Interviewer: The target is a DUF1797 family protein from Lactobacillaceae: MSEETGTLLESIIRRLRAMQFDHRSEEQTRYFEQFGVEVCKVTLNQTTGEWTVQDARTAPAFCYDNMDMVAVAVYDALTEFKAVF

The starting binder is a nanobody, numbered sequentially rather than by an antibody scheme: EVQLVESGGGLVQPGGSLRLSCAASGRTSGIDEMAWYRQAPGKGRELVAGIIIAGVTAYADSVKGRFTISRDNAKNTLYLQMNSLRPEDTAVYYCAALEWSPDVDPRGRDIGIFYWGQGTLVTVSS

Here is the predicted structure of the unmutated complex.
């Protein structure tokens, strides 16, 4: 099936890879938002390979060394923030 | 490039219903969010309802319980079902789509590319 519509996870991974390949600074930061509201902040230290994800609704940031786990954390933050039943 | 075309606006009595449609065409695979905004005469444009590609929705408080946003992925069409319309819902309704760029602004925020439709007028009047 042709996939005209992307998926949320594809969009997240595309943006995380852009962080990995952006060497204009040693530390990369991206804010994941919905409708103008910040949901979480992601950082990447290019030297150590360490990621952090900080949900705007909670205080602690969580550290990761694997982009897949970062993508899952961001996905959960984006979907749990506005879950509809 | 993405094009958005709204339809379904019109004149309706208070308490009535309308369904707005927004057909999206072009390179739509990069769209992360779609939304309806509205602009009443003499006022700023405000968010009415939004939906992300995973299906999570958000609504302005003034329309919760009365409006429902939905998306038909097969048709690349966004809908806004508007029930129990009030005179204060009178506005031009705009479809918007957001694509996140791989670039960032100097503050580390991702650059969002917004696409807008031409708008469709909804008038709620006796």
């Amino acid at each position: 099936m042709s996939e005209e519509t992307g998926t949320l996870l594809e969009s997240i991974i595309r943006r995380l890879r852009a962080m990995q390949f952006d060497h204009r600074s040693e530390e990369q930061t991206r804010y994941f938002e919905q409708f103008g509201v910040e949901v979480c902040k992601v950082t990447l230290n290019q030297t150590t390979g360490e990621w952090t994800v900080q949900d705007a609704r909670t205080a602690p940031a969580f550290c990761y060394d694997n982009m897949d786990m970062v993508a899952v954390a961001v996905y959960d933050a984006l979907t749990e923030f506005k879950a509809v039943f | 490039e993405v094009q958005l075309v709204e339809s379904g606006g019109g004149l309706v009595q208070p308490g009535g219903s309308l369904r707005l449609s927004c057909a999206a065409s072009g390179r739509t695979s990069g769209i992360d969010e779609m939304a309806w905004y509205r602009q009443a005469p003499g006022k700023g444009r405000e968010l009415v309802a939004g939906i992300i590609i995973a299906g999570v929705t958000a609504y302005a408080d003034s329309v919760k319980g009365r409006f429902t946003i939905s998306r038909d992925n097969a048709k690349n069409t966004l809908y806004l079902q508007m029930n129990s319309l009030r005179p204060e819902d009178t506005a031009v309704y705009y479809c918007a789509a957001l694509e996140w760029s791989p670039d960032v602004d100097p503050r580390g925020r991702d650059i969002g590319i917004f696409y807008w439709g031409q708008g469709t007028l909804v008038t709620v009047s006796s």

Where do they meet?

Designer: CDR1 reaches the target's Gly6, Ser11, Gln34 and Phe35. CDR2 covers a largely hydrophobic surface around target Leu8, Phe35 and Thr79, while CDR3 lies across target Arg15, Arg30, Tyr31 and Glu33. These structures and all effects on binding are computed, so they are plausible estimates rather than measurements.

Interviewer: Each round changes the parent sequence, the best design so far. What comes of Glu33Lys with Ala54Arg?

Designer: The pair is predicted to diminish binding greatly. In the parent, binder Glu33 hydrogen-bonds to the backbone of target Phe35, and binder Ala54 rests against target Leu8. Long, positive side chains may suit neither spot, but the variant cannot be placed reliably, so its contacts are unknown.

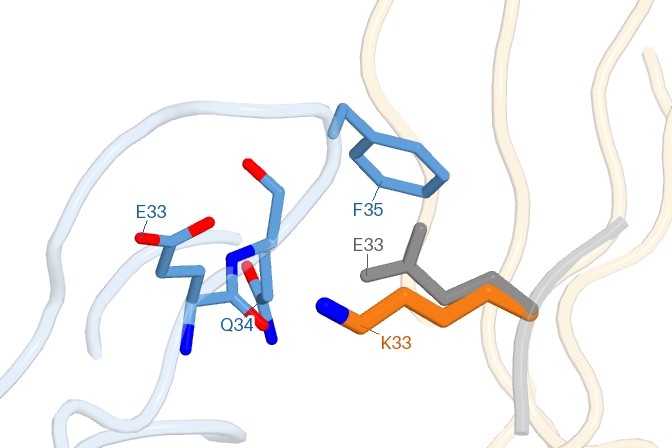
Glu33Lys overlaid on the parent's pose, with the old side chain gray, the new one orange and target Glu33, Gln34 and Phe35 blue. Each close-up shows one of several predicted models, with close polar atoms joined by dashes; the discussion ignores those that don't recur across predictions.

Interviewer: What about Ile53Ser and Ala54Leu in CDR2?

Designer: Predicted affinity decreases sharply. Both original residues touch target Leu8, and Ile53 also meets target Thr7. The new arrangement is uncertain, but serine gives up hydrophobic surface and leucine may crowd a space sized for alanine.

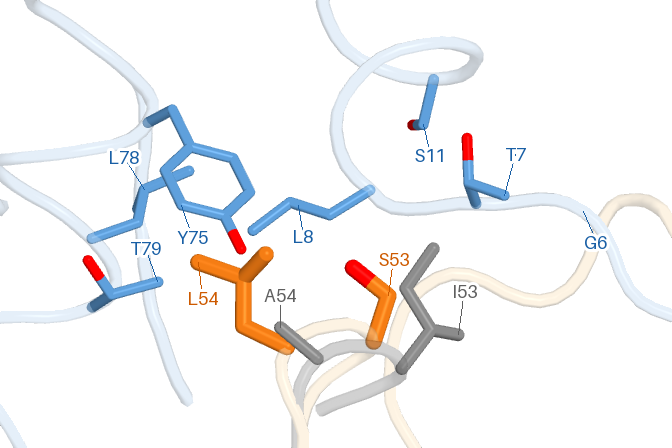
Ile53Ser and Ala54Leu overlaid on the parent's pose, near target Thr7, Leu8 and Tyr75.

Interviewer: And Ile53His with Val104Glu?

Designer: That variant is predicted to bind far worse, with no dependable placement. It makes two hydrophobic contacts more polar, those of Ile53 with target Leu8 and of CDR3's Val104 with target Arg30. Glutamate might seem a natural partner for arginine, but arginine's hydrocarbon stem also offers a surface for packing.

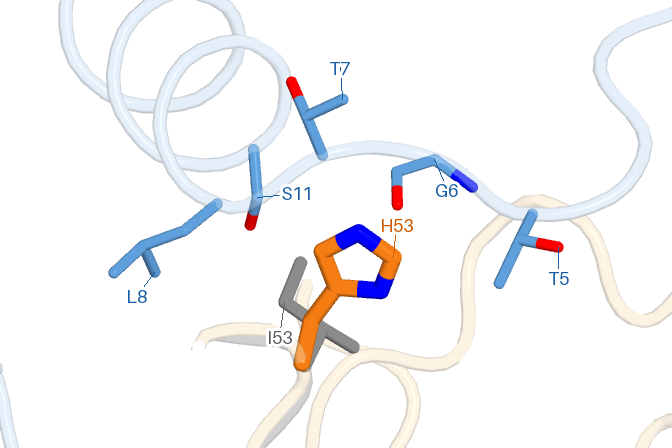
Ile53His overlaid on the parent's pose, near target Thr7, Leu8 and Ser11.

Interviewer: How do Ser29Leu and Gly108Lys fare?

Designer: They are predicted to diminish binding. Ser29 in CDR1 shares a backbone hydrogen bond with target Gly6, and Gly108 in CDR3 grazes target Thr29 and Arg30. Both positions gain bulk, but the modelled complex is too uncertain to show which matters.

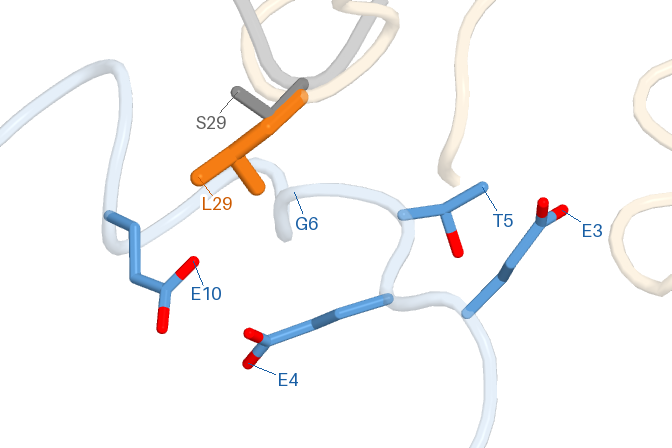
Ser29Leu beside target Glu4, Thr5 and Gly6.

Interviewer: What happens with Thr28Ile and Ser29Gly?

Designer: Predicted affinity increases, and this becomes the parent sequence. Thr28 only brushes target Glu4, whereas isoleucine lies against both Glu3 and Glu4. Gly29 keeps the bond to target Gly6, which needs no side chain. The added packing is a plausible cause, though the changes come together.

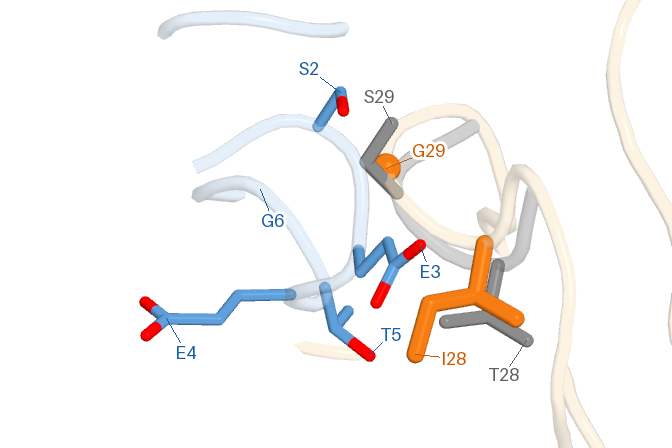
Thr28Ile and Ser29Gly beside target Glu3, Glu4 and Gly6.

Interviewer: And Ile51Glu with Ile52Leu?

Designer: The design is predicted to bind much more weakly, and its position is unresolved. In the parent's CDR2, Ile52 sits against target Gln34 and Phe35, while Ile51 hardly reaches Phe35. A charge at 51 could disturb the nanobody's own fold, and leucine's different branching could spoil the fit.

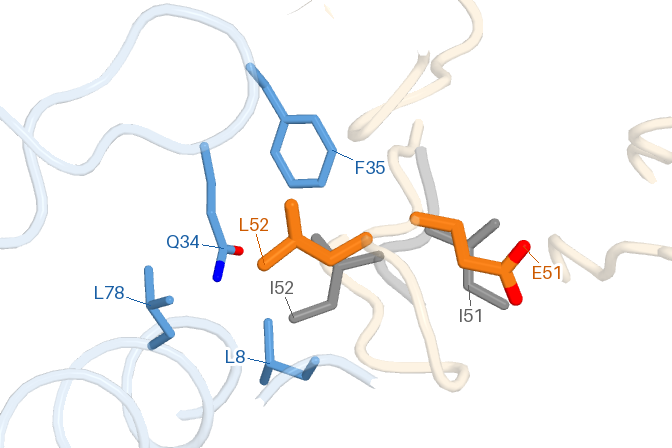
Ile51Glu and Ile52Leu near target Leu8, Gln34 and Phe35.

Interviewer: What do Gly26Met, Gly29Tyr and Ala54Lys do together?

Designer: Predicted affinity decreases steeply. Three small residues, near target Glu3, Gly6 and Leu8 respectively, all become large. Crowding or lost glycine flexibility could be responsible, but there is no trustworthy structure to decide.

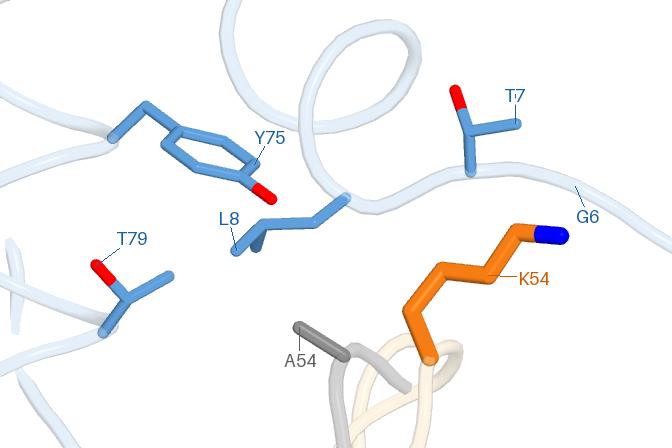
Ala54Lys near target Leu8, Tyr75 and Thr79.

Interviewer: How about Ile28Leu with Ala54Arg?

Designer: It is predicted to bind far worse, with no clear binding geometry. Leucine reshapes the side chain facing target Glu3 and Glu4, and arginine brings charge toward target Leu8. Every enlargement of Ala54 accompanies a large loss, suggesting limited room, although none occurs alone.

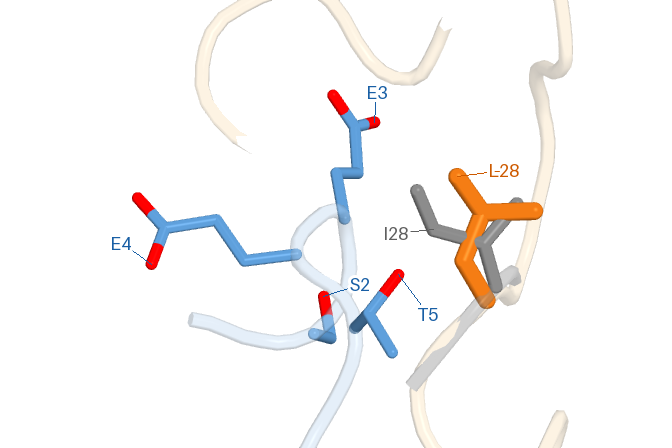
Ile28Leu overlaid on the parent's pose, near target Glu3 and Glu4.

Interviewer: What follows from Tyr59Ala and Arg109Gln?

Designer: They are predicted to boost binding greatly, and both enter the parent sequence. Position 59 in CDR2 only skims target Phe85, before and after. In CDR3, Gln109 gives up arginine's salt bridge to target Glu33 and finds no lasting partner. Binder Pro102 gains contact with target Arg14 and a backbone hydrogen bond to Arg30, while binder Asp110 loses its salt bridge to that Arg30. CDR3 may settle differently, but the contacts do not explain so large a gain.

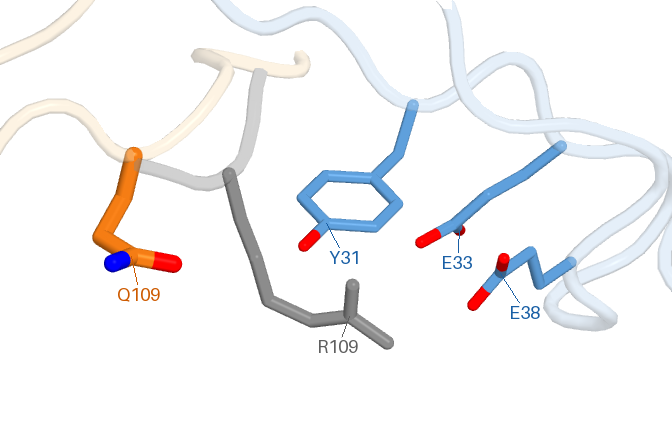
Arg109Gln near target Tyr31, Glu33 and Glu38.

Interviewer: And Gly26Pro with Ala58Leu?

Designer: This variant is predicted to bind much more weakly. Ala58 in CDR2 nestles against target Phe35 and Phe85, where leucine may not fit. Gly26 is marginal to target Glu3, but proline could distort CDR1. Without a reliable placement, both ideas remain guesses.

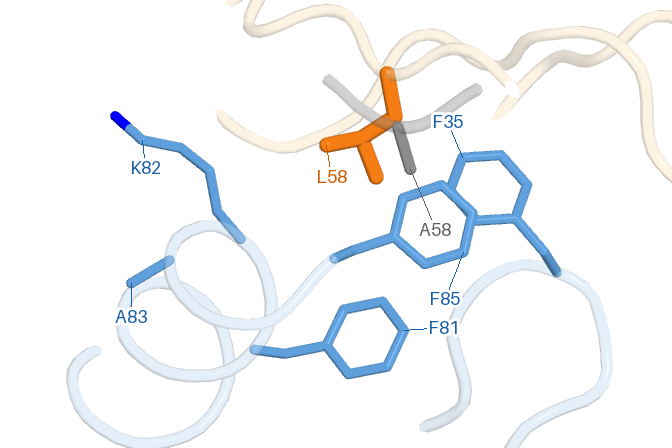
Ala58Leu near target Phe35, Phe81 and Phe85.

Interviewer: What is the effect of Glu33Pro and Pro102Ile?

Designer: Predicted affinity decreases greatly, and the complex is poorly defined. Proline at binder position 33 cannot supply glutamate's side-chain hydrogen bond to target Phe35. Replacing Pro102 may also loosen the loop where it meets target Arg14 and Arg30.

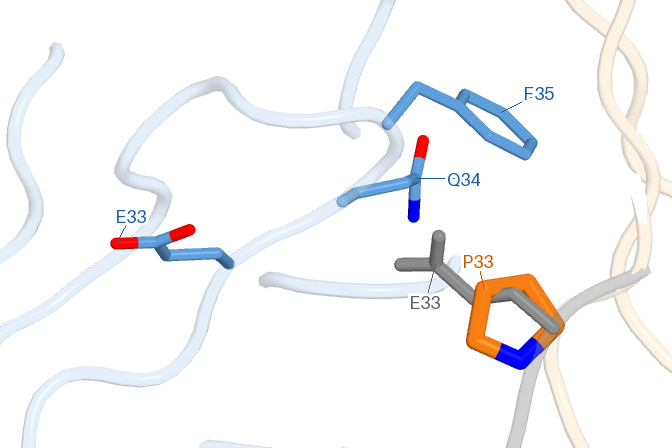
Glu33Pro overlaid on the parent's pose, near target Gln34 and Phe35.

Interviewer: How does the round with Ile53Thr and Pro102Thr go?

Designer: The design is predicted to bind worse. Thr53 still touches target Thr7 and Leu8 but no longer Thr5. Thr102 stays against target Arg14 but lacks the backbone bond to Arg30. Either loss could contribute.

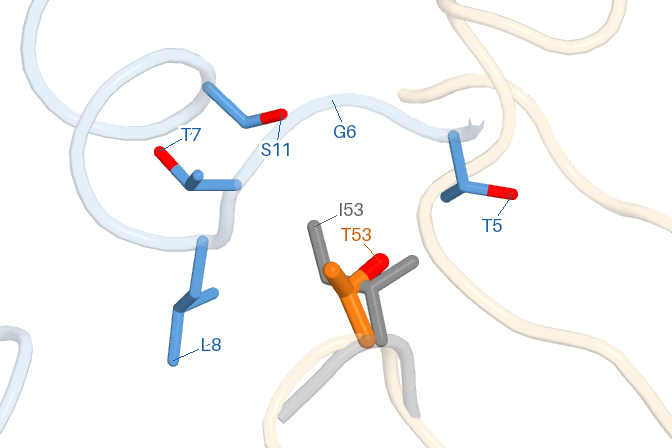
Ile53Thr beside target Thr5, Thr7 and Leu8.

Interviewer: And Asp32Ser with Gly108Val?

Designer: These are predicted to diminish binding severely, leaving the binder's position in doubt. Asp32 in CDR1 hydrogen-bonds to target Ser11, which a shorter serine may not reach. Gly108 has only glancing contact with target Thr29, but valine could restrict the loop's shape.

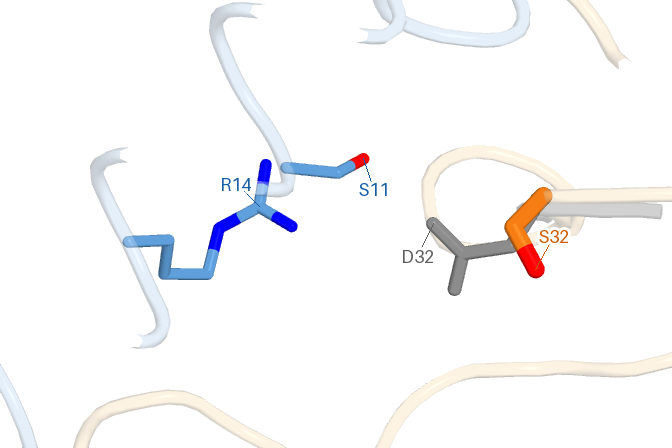
Asp32Ser near target Ser11 and Arg14.

Interviewer: What about Gly26Ala and Asp103Thr?

Designer: Predicted affinity decreases. Thr103 in CDR3 avoids the like charge of target Asp22 and makes a backbone bond to Arg30, but sacrifices a salt bridge to target Arg24. Ala26 loses a faint contact with target Glu3. Binder Gly29, Pro102 and Asp110 also lose hydrogen bonds, and new links from binder Gly108 and Asp110 to target Arg30 apparently do not compensate.

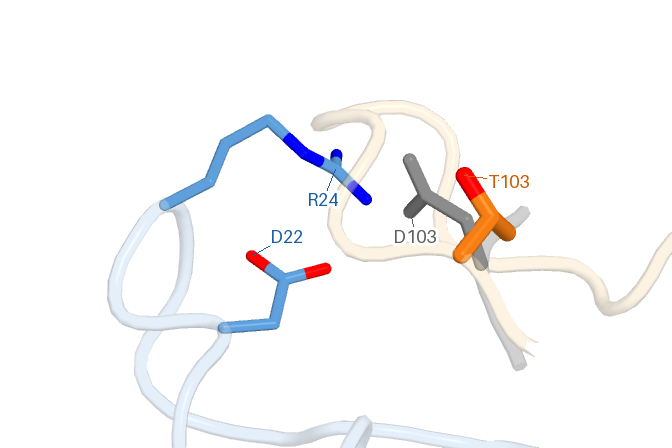
Asp103Thr near target Asp22 and Arg24.

Interviewer: Suppose Ile53Thr and Pro102Thr come with Val56Ile?

Designer: That is predicted to bind far worse than the parent sequence. The two threonines alone cost less, which points to Val56Ile in CDR2 as an added burden. Ile56 still meets target Thr79, and Thr102 now reaches target Ala18 too, so the contacts give no clear reason. The extra bulk may fit less comfortably.

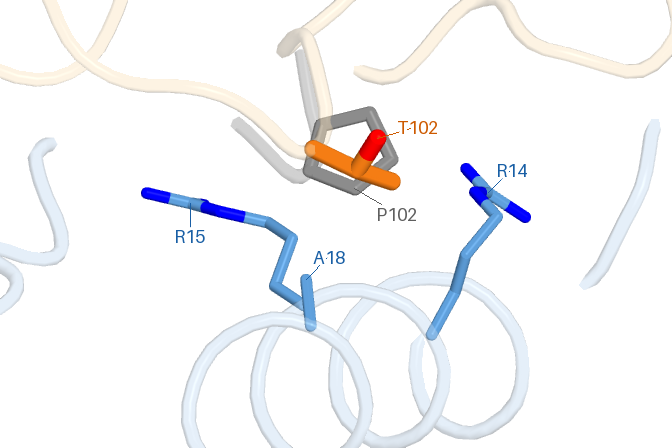
Pro102Thr near target Arg14, Arg15 and Ala18.

Interviewer: What do Glu33Tyr and Trp100Tyr bring?

Designer: Predicted affinity decreases sharply, and no convincing arrangement emerges. Trp100 in CDR3 spans target Arg15 and Glu33, which a smaller ring may cover less well. At binder position 33, tyrosine may be too bulky to reproduce the bond to target Phe35.

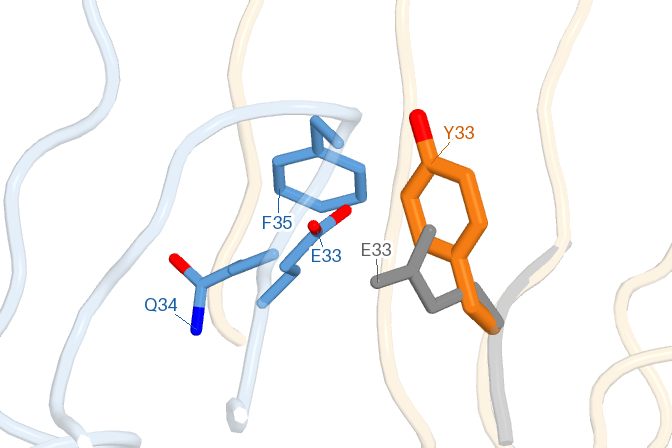
Glu33Tyr overlaid on the parent's pose, near target Glu33, Gln34 and Phe35.

Interviewer: And Gly108Glu with Asp110Thr?

Designer: The variant is predicted to bind much more weakly. Asp110 forms a salt bridge with target Arg15, leans on Arg30 and hydrogen-bonds to the backbone of Tyr31. Neither new residue holds on to the target, and binder Pro102 loses its bond to Arg30, though it gains contact with Arg15. Losing the Asp110 network is a likely contributor.

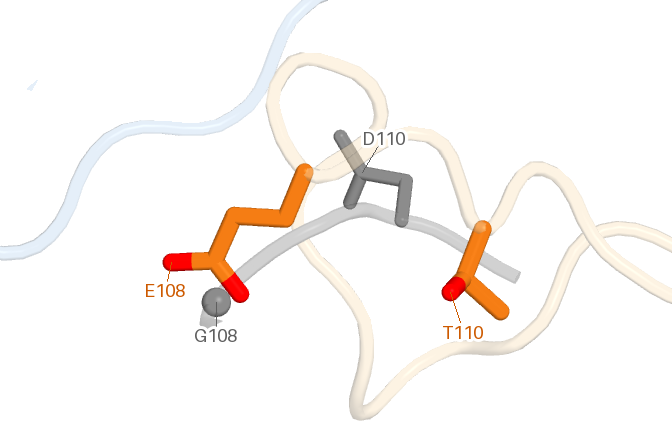
Gly108Glu and Asp110Thr, with the old binder overlaid on the new pose and no target residue close enough to draw.

Interviewer: How do Gly29Ser, Gln109Arg and Asp110Tyr fare?

Designer: This design is predicted to bind more tightly and becomes the parent sequence. Tyr110 trades the salt bridge for a hydrogen bond to the backbone of target Arg15, and lies against Arg15, Arg30, Tyr31 and Phe32. The restored Arg109 meets target Tyr31 and pairs with target Glu33, while Ser29 keeps the bond to target Gly6. Binder Gly108 gains a backbone bond to Tyr31, Asp103 escapes target Asp22, and Pro102 loses its contacts. The ring's broad packing plausibly helps, but its share is not isolated.

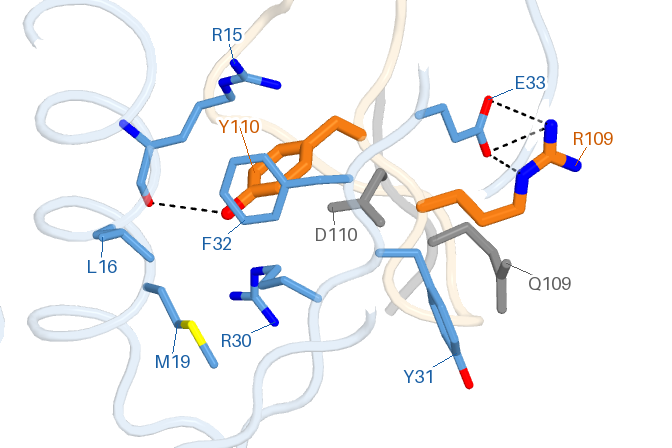
Gln109Arg and Asp110Tyr among target Arg15, Arg30, Tyr31, Phe32 and Glu33.

Interviewer: What happens with Trp100Pro and Ser101Met?

Designer: They are predicted to diminish binding greatly, so the parent sequence stays as it is. In the parent's CDR3, Trp100 rests against target Arg15 and Glu33, while Ser101 scarcely reaches Arg15. Proline removes the broad aromatic surface and may bend the loop, and methionine adds bulk beside it. The variant's placement is too uncertain to show what either new residue touches.

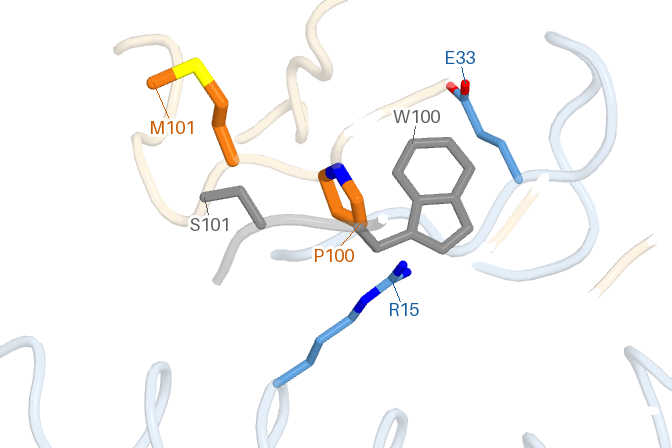
Trp100Pro and Ser101Met near target Arg15 and Glu33.

Interviewer: Which design is best overall?

Designer: The one from the round with Gly29Ser, Gln109Arg and Asp110Tyr: EVQLVESGGGLVQPGGSLRLSCAASGRISGIDEMAWYRQAPGKGRELVAGIIIAGVTAAADSVKGRFTISRDNAKNTLYLQMNSLRPEDTAVYYCAALEWSPDVDPRGRYIGIFYWGQGTLVTVSS

It differs from the start by Thr28Ile, Tyr59Ala and Asp110Tyr, since positions 29 and 109 have reverted. It is predicted to bind far better than the start, with a confidently modelled interface. Its framework also engages target Phe85, through packing by Leu47 and Ala60 and a backbone hydrogen bond from Asp61.

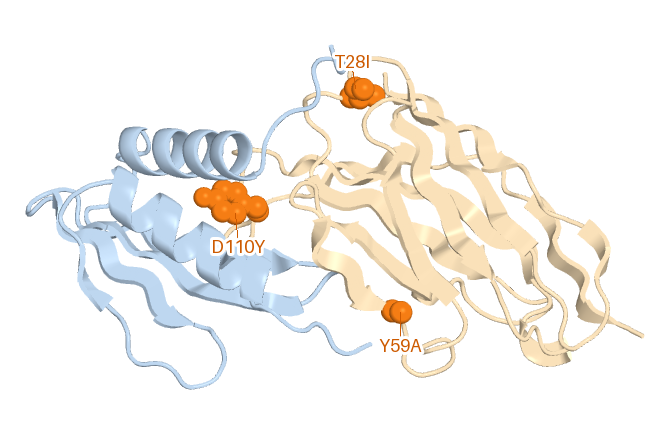
The final complex, with the target pale blue, the binder pale orange and side chains that differ from the start as orange spheres.

Interviewer: So what does this target want from a binder?

Designer: The predictions favor closely fitted hydrophobic residues in CDR2: isoleucines at 52 and 53, valine at 56 and small alanines at 54 and 58, facing target Leu8, Phe35, Thr79 and Phe85. Alanine at 59 may leave room for Phe85 to approach the framework.

In CDR1, they favor isoleucine at 28, a small residue at 29 whose backbone meets target Gly6, and acidic side chains at 32 and 33 that hydrogen-bond to target Ser11 and the Phe35 backbone.

In CDR3, they favor Trp100, Val104 and Tyr110 covering the patch around target Arg15 and Arg30, where an aromatic ring can apparently stand in for an opposite charge. Proline at 102 and glycine at 108 may maintain the loop's shape, while both arginine and glutamine at 109 appear in improved designs.

They disfavor added bulk at 54, 56 or 58, polar replacements for Ile53, and giving up the binder's Asp32, Glu33, Trp100 or Gly108. Because the changes come in groups, most of these preferences are inferences from combinations.